Mutating an antibody Fv against a plant autophagy-related protein

The target, an autophagy-related protein from Pentapetalae: MQVIVEKAERSDIPDIDKKKYLVPADLTVGQFVYVVRKRIKLSAEKAIFVFVKNTLPPTAALMSAIYEENKDEDGFLYMTYSGENTFGSPSLQA

The starting Fv: VH: EVQLVESGGGLVQPGGSLRLSCAASGFTIDDYEMHWVRQAPGKGLEWVASIIISLGLIYYADSVKGRFTISADTSKNTAYLQMNSLRAEDTAVYYCARLLGSGGSTGLDYWGQGTLVTVSS VL: DIQMTQSPSSLSASVGDRVTITCRASQSVNNFLAWYQQKPGKAPKLLIYSATSLQSGVPSRFSGSRSGTDFTLTISSLQPEDFATYYCQQRSSGVLTFGQGTKVEIK

Structure prediction before any mutation:
Amino acid sequence: MQVIVEKAERSDIPDIDKKKYLVPADLTVGQFVYVVRKRIKLSAEKAIFVFVKNTLPPTAALMSAIYEENKDEDGFLYMTYSGENTFGSPSLQA
Amino acid sequence: EVQLVESGGGLVQPGGSLRLSCAASGFTIDDYEMHWVRQAPGKGLEWVASIIISLGLIYYADSVKGRFTISADTSKNTAYLQMNSLRAEDTAVYYCARLLGSGGSTGLDYWGQGTLVTVSS
Amino acid sequence: DIQMTQSPSSLSASVGDRVTITCRASQSVNNFLAWYQQKPGKAPKLLIYSATSLQSGVPSRFSGSRSGTDFTLTISSLQPEDFATYYCQQRSSGVLTFGQGTKVEIK
Repeated sequence: MQVIVEKAERSDIPDIDKKKYLVPADLTVGQFVYVVRKRIKLSAEKAIFVFVKNTLPPTAALMSAIYEENKDEDGFLYMTYSGENTFGSPSLQA
Repeated sequence: EVQLVESGGGLVQPGGSLRLSCAASGFTIDDYEMHWVRQAPGKGLEWVASIIISLGLIYYADSVKGRFTISADTSKNTAYLQMNSLRAEDTAVYYCARLLGSGGSTGLDYWGQGTLVTVSS
Repeated sequence: DIQMTQSPSSLSASVGDRVTITCRASQSVNNFLAWYQQKPGKAPKLLIYSATSLQSGVPSRFSGSRSGTDFTLTISSLQPEDFATYYCQQRSSGVLTFGQGTKVEIK
């Protein structure tokens, strides 16, 4: 399944060098957040939050479940990353 | 047509090293999950290592951690298994295999023919 | 660690018999399970993926099913070419675990 990851507006977290990913069905949200963390070379003490439609998905959820529920009509799942949990929704990301 | 061709097997003494190659054709390894699976003579299948090149994720079986290194050269469309500190129990046919890269698949749909590694004094 | 318990270790059957092989996972693996056939001197061949999906080119006498953590490969009418060893395999986050295999011998 194909996922596009973009930086949230006005976040001071580093830019990502690769935005488009082919993600295995059994990868968890938490494992994918780790991939994003590595791509932006974020230091271990800094937080990252990855959103789908302005909501933090649970880290134990499967990316395939998030994809099927939230994919766009173009066949991509769009995700946004930020250094802040500022999209105004209660977070389920542990 | 999808093909995987392993090479680099042979006879080596305990404590020695070998590097296995898995040359892929008919697809781009960047888009797939690549695996090494081994089979000792007369025994079952044992998973060894995997790499998800596009995500930069690498996994090893406990039996090979610290001794084996999986890698890939996307410009050569080739995956590698560097095997160090080889032991007699590493004697096996080593297969490389591809996991289908589109979501939902869990199977290794293409396998190479295998390359024999014999670790013996 | 996920363990896959495959049974039986071997069986003998006649052509035309219905053959059933089972794998049990020590915890939930969702539908991330595959079945393989391997003949002597050859690489394994994928039969079933995602627990129940038949791989292209595999005869329809092969089927897979799931009940919770119990998985079953069924051969509805055993043929002479089905004499082989069968393996189940689970996948979790890039890590695979194979069952120990089931050797099917034809009487």

HC and LC mark the antibody's heavy and light chains, each numbered sequentially; residues without either label belong to the target. All structures and effects on binding here were computed, and none has been tested experimentally.

The site spanned a strand carrying Tyr21, a loop from Pro24 to Asp26, and the helix beyond. HC Leu55 and HC Leu57 covered its hydrophobic part, around Val35, and the HC Gly56 backbone hydrogen-bonded to Lys38. At the loop, LC Phe32 lay against Ala25 and Asp26, LC Arg91 formed a salt bridge with Asp26, and LC Ser93 hydrogen-bonded to Asp26 and Gln31. Each candidate was built on, and compared with, the best design so far, called the parent sequence.

1. HC Leu99Val scored above the starting design and was carried forward. Neither side chain steadily touched the target, so the effect was probably indirect, through the shape of CDR-H3. Backbone hydrogen bonds appeared from HC Gly103 to Met1, HC Gly104 to Ala25 and LC Gly94 to Asp26, while LC Ser93 lost Gln31.

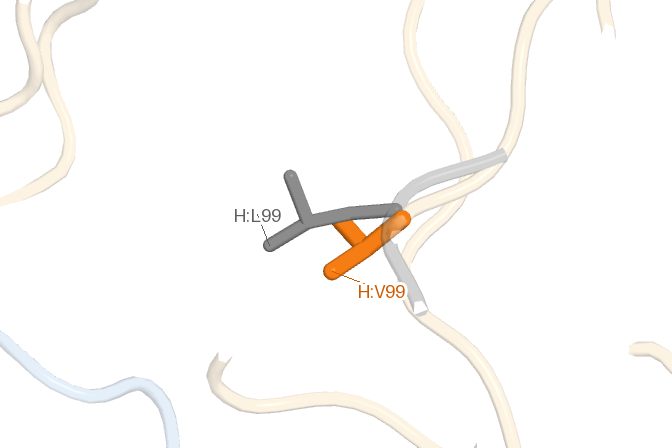
HC Leu99Val, overlaid on the new pose, with the old side chain gray and the new one orange; target residues, blue in these close-ups, are too distant to appear. Dashes in these pictures mark polar contacts in a single prediction; some don't hold up in repeat predictions, and the text doesn't count them.

2. HC Gly103Gln/LC Gly94Lys was predicted to be strongly deleterious. Both glycines had made backbone hydrogen bonds, to Met1 and Asp26 respectively, and the candidate could not be placed reliably on the target. Glycine permits turns and close approaches that other residues resist, although either mutation could have been responsible.

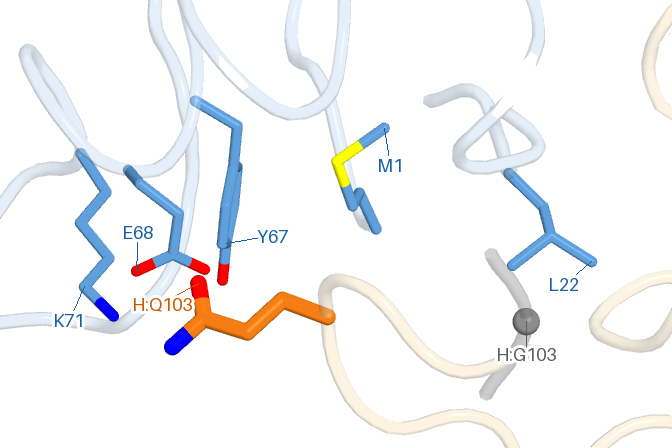
HC Gly103Gln, overlaid on the parent's pose, with Met1, Leu22, Tyr67, Glu68 and Lys71.

3. With LC Leu96Trp, the modelled interface improved, giving a new parent sequence. This CDR-L3 position made no stable target contact before or after. Elsewhere, HC Asp31 gained a salt bridge with Lys18, HC Ser54 settled against that lysine, and HC Ser105 hydrogen-bonded to the Met1 backbone. The larger ring may have repositioned the heavy-chain loops.

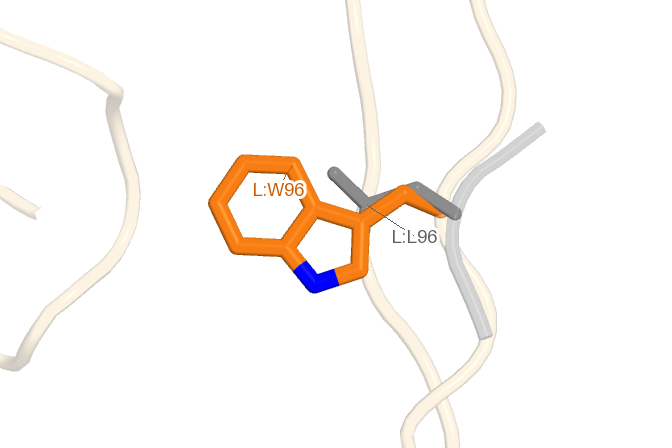
LC Leu96Trp, with no target residue near enough to draw.

4. HC Ile58Thr was inferior by the score. Neither residue engaged the target, yet Lys18 lost its contacts with HC Asp31 and HC Ser54, and the serine's backbone bond to Arg39 disappeared. The larger, nonpolar isoleucine perhaps supported CDR-H2 better.

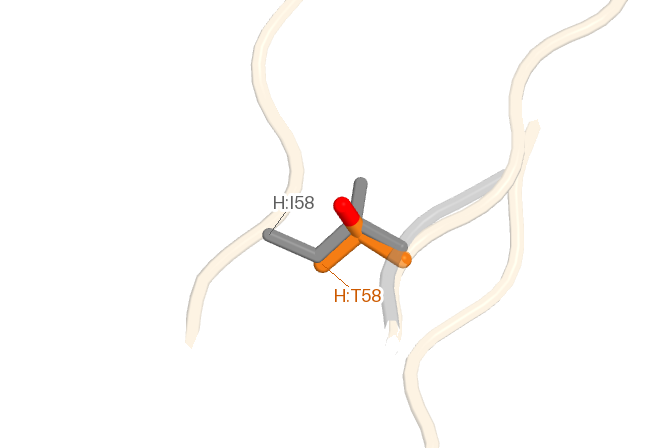
HC Ile58Thr, with no target residue in range.

5. LC Ser92Val scored far below the parent sequence. The serine's backbone had hydrogen-bonded to Asp26, which valine only grazed. HC Ser105 also lost Met1, and LC Phe32 lost Ser64. Because valine branches right beside the backbone, it may have distorted CDR-L3.

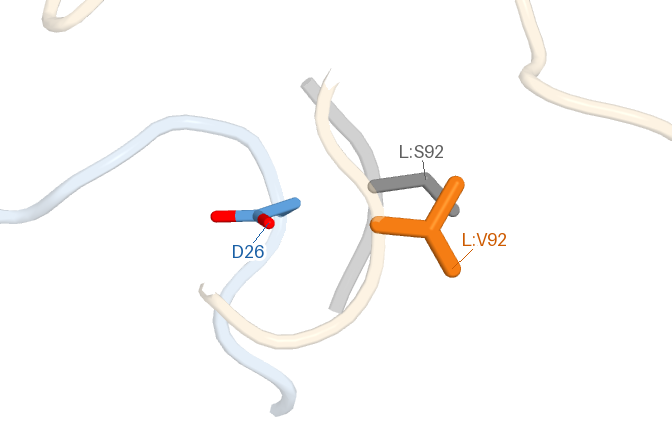
LC Ser92Val beside Asp26.

6. The modelled interface deteriorated with HC Asp31Met/HC Leu100Met. In CDR-H1, the salt bridge to Lys18 gave way to methionine packing against Lys20 and Tyr21. In CDR-H3, a faint contact with Leu22 vanished. The new packing apparently did not compensate, though the two mutations were never separated.

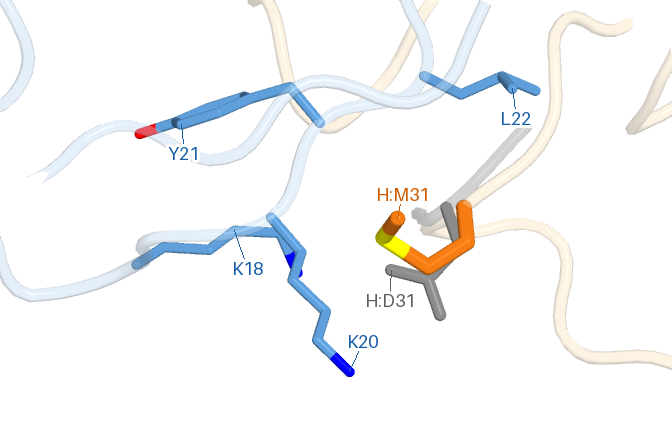
HC Asp31Met with Lys18, Lys20, Tyr21 and Leu22.

7. HC Ser54Gly was predicted to be deleterious. Serine had rested against Lys18 and Tyr21 while its backbone bonded to Arg39; glycine offered only a backbone bond to Lys18. The HC Asp31 salt bridge and contacts with Met1 and Ser64 went too. Removing the side chain plausibly loosened CDR-H2.

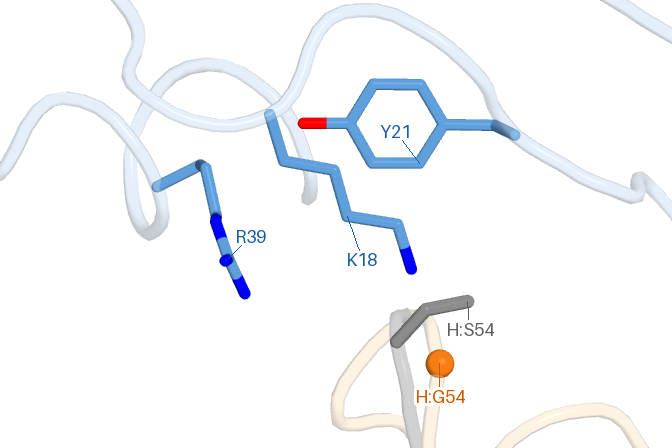
HC Ser54Gly with Lys18, Tyr21 and Arg39.

8. HC Leu55Ser/LC Ser93Leu was markedly inferior by the score. HC Leu55 had nestled among Tyr21, Pro24 and Val35, whereas serine hydrogen-bonded to the Leu22 backbone. Its CDR-H2 neighbors gained contacts at Leu22 and Pro24, but those with Lys18 and Arg39 were lost. LC Leu93 kept the backbone bond to Asp26, so uncovering the hydrophobic patch seemed the likelier cause.

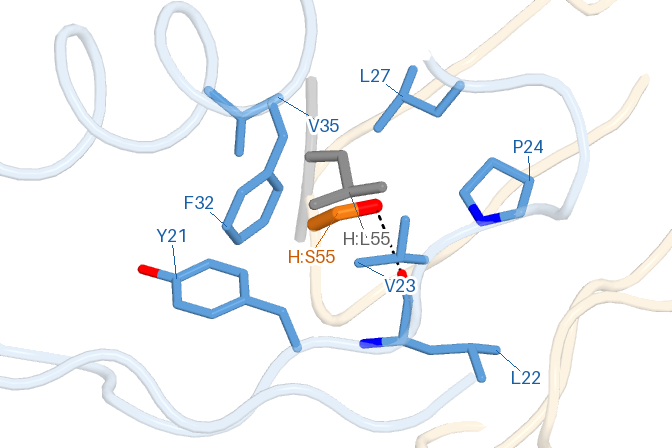
HC Leu55Ser with Tyr21, Leu22, Pro24, Phe32 and Val35.

9. For HC Ser105Ala/LC Gly94Pro, the score fell far below the parent's. No dependable pose emerged. Alanine lacked the hydroxyl that had reached the Met1 backbone, and proline, rigid and without an amide hydrogen, replaced a glycine bonded to Asp26. Either could have mattered.

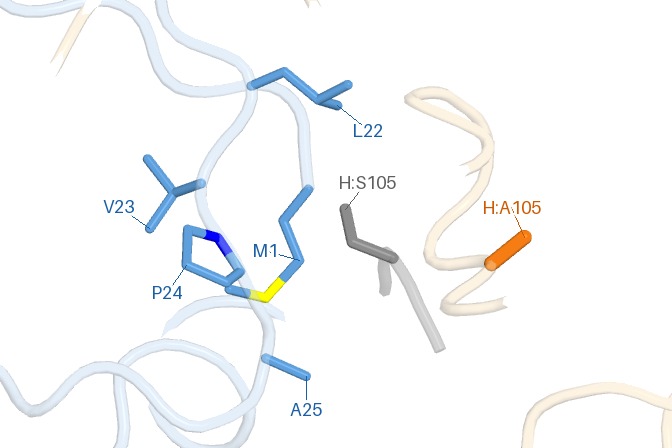
HC Ser105Ala, overlaid on the parent's pose, with Met1 and Leu22 through Ala25.

10. HC Gly101Asp/LC Asn30Tyr was predicted to be beneficial and became the parent sequence. The aspartate, like the glycine, only brushed Gln2 and Leu22. In CDR-L1, tyrosine packed against Leu62, which asparagine had scarcely reached, while HC Ser105 lost its Met1 bond. An aromatic ring on a leucine was an attractive explanation, but neither mutation was tested alone.

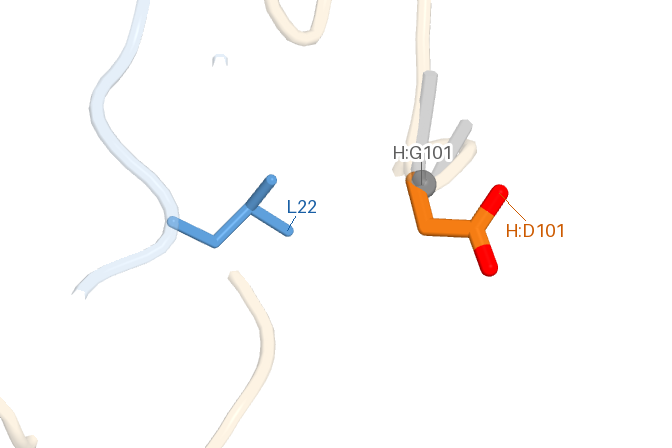
HC Gly101Asp beside Leu22.

11. LC Ser92Ile made the modelled interface deteriorate sharply. Both residues only skimmed Asp26, and the losses lay across the site: HC Tyr32 left Leu22, and HC Ser54 left Lys18 and Arg39. As with valine, a branched hydrophobic residue here may have shifted the whole Fv.

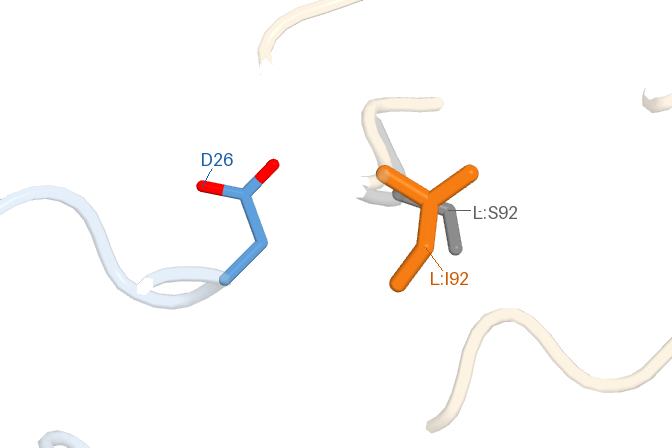
LC Ser92Ile beside Asp26.

12. LC Gly94Asp scored far below the parent sequence. The glycine backbone had bonded to Asp26; with aspartate, the pose became uncertain. Charge repulsion was possible, but the lysine and proline candidates had also lacked a reliable pose, suggesting a need for glycine itself. Only aspartate was tested alone.

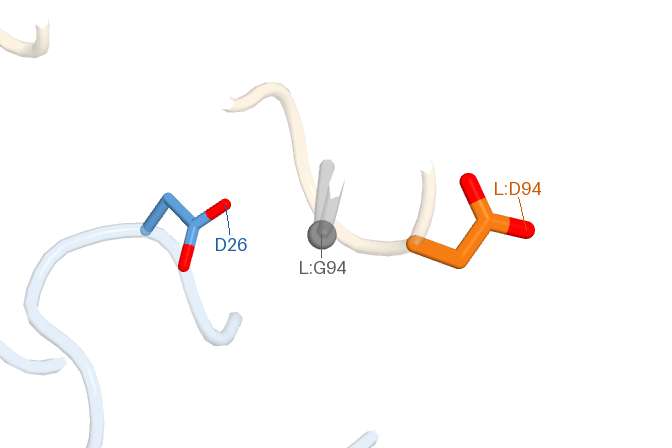
LC Gly94Asp beside Asp26.

13. A strongly deleterious effect was predicted for HC Ser105Ile. Serine had by then been lying against Pro24, whereas isoleucine found no lasting contact. HC Leu55 and HC Leu57 gained packing on Pro24 and Val35, but contacts with Lys18 and Leu22 were lost. Together with the alanine candidate, this hinted that CDR-H3 preferred a small polar residue here.

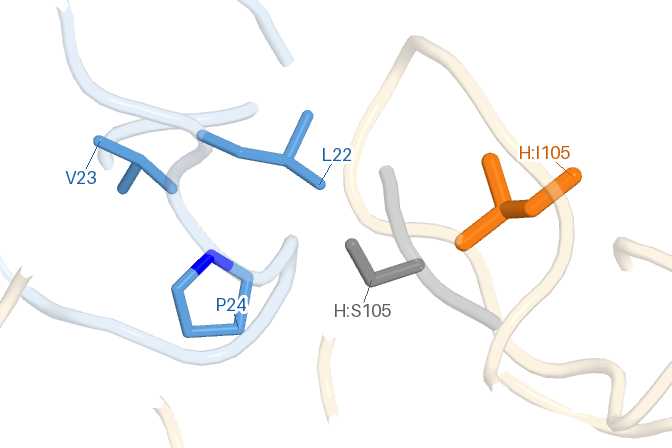
HC Ser105Ile with Leu22, Val23 and Pro24.

14. By the score, HC Asp30Lys/LC Tyr30His was far inferior. The aspartate had been marginally in touch with Lys18, and lysine made no steady contact. Histidine still lay against Leu62, and HC Leu57 gained Val35. These contacts did not explain so large a drop; charge reversal near Lys18 or the smaller, more polar ring may have contributed.

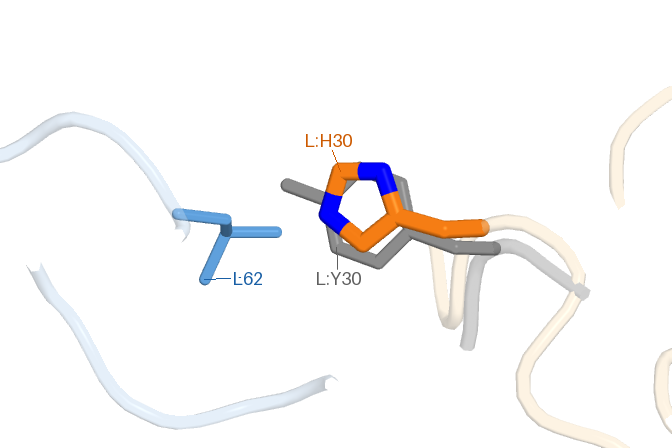
LC Tyr30His beside Leu62.

15. HC Ser54Arg/HC Gly56Tyr scored above the parent sequence and was kept. Arginine preserved the packing on Lys18 and Tyr21 and the backbone bond to Arg39, adding a hydrogen bond to the Lys20 backbone. Where glycine had hardly reached Lys38, tyrosine lay against Lys38 and Arg39, whose long side chains suit an aromatic face. HC Asp101 also gained packing on Leu22. Together, these gains apparently outweighed a positive charge near Lys18 and the loss of the HC Asp31 salt bridge.

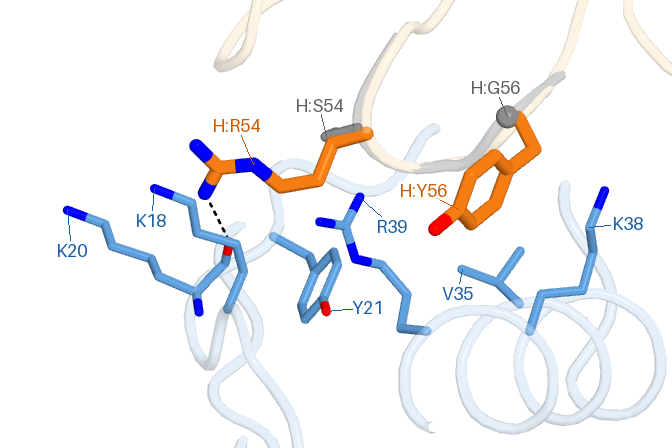
HC Ser54Arg/HC Gly56Tyr with Lys18, Lys20, Tyr21, Val35, Lys38 and Arg39.

That candidate was the best overall, scoring far above the start with a confidently predicted interface. It carried HC Ser54Arg/Gly56Tyr/Leu99Val/Gly101Asp and LC Asn30Tyr/Leu96Trp.

The final Fv: VH: EVQLVESGGGLVQPGGSLRLSCAASGFTIDDYEMHWVRQAPGKGLEWVASIIIRLYLIYYADSVKGRFTISADTSKNTAYLQMNSLRAEDTAVYYCARVLDSGGSTGLDYWGQGTLVTVSS VL: DIQMTQSPSSLSASVGDRVTITCRASQSVYNFLAWYQQKPGKAPKLLIYSATSLQSGVPSRFSGSRSGTDFTLTISSLQPEDFATYYCQQRSSGVWTFGQGTKVEIK

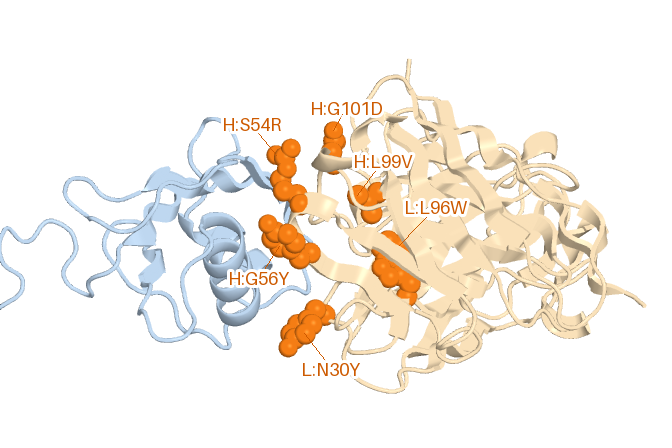
The final complex, with the target pale blue, the Fv pale orange and the mutated side chains as orange spheres.

For this target, the predictions favored hydrophobic cover at the center of the site: HC Leu55 on Tyr21, Phe32 and Val35, HC Ile52 on Pro24, and HC Tyr32 on Leu22. At the edges they favored large side chains, with HC Arg54 along Lys18 and Tyr21, HC Tyr56 on Lys38 and Arg39, and LC Tyr30 joining LC Phe32 on Leu62, although those three mutations all arrived in pairs. Asp26 was held by a positive charge, LC Arg91, and by the backbones of LC Ser93 and LC Gly94, while HC Gly104 bonded to Ala25. Behind the interface, HC Val99, HC Ile58 and LC Trp96 were preferred, probably as loop supports.

The predictions argued against replacing LC Gly94, putting branched hydrophobic residues at LC 92 or HC 105, removing the side chain at HC 54 and, less certainly, making HC 55 small and polar. Overall, they favored broad packing around the site's rim, with small residues kept in the CDR3 loops beside Pro24, Ala25 and Asp26.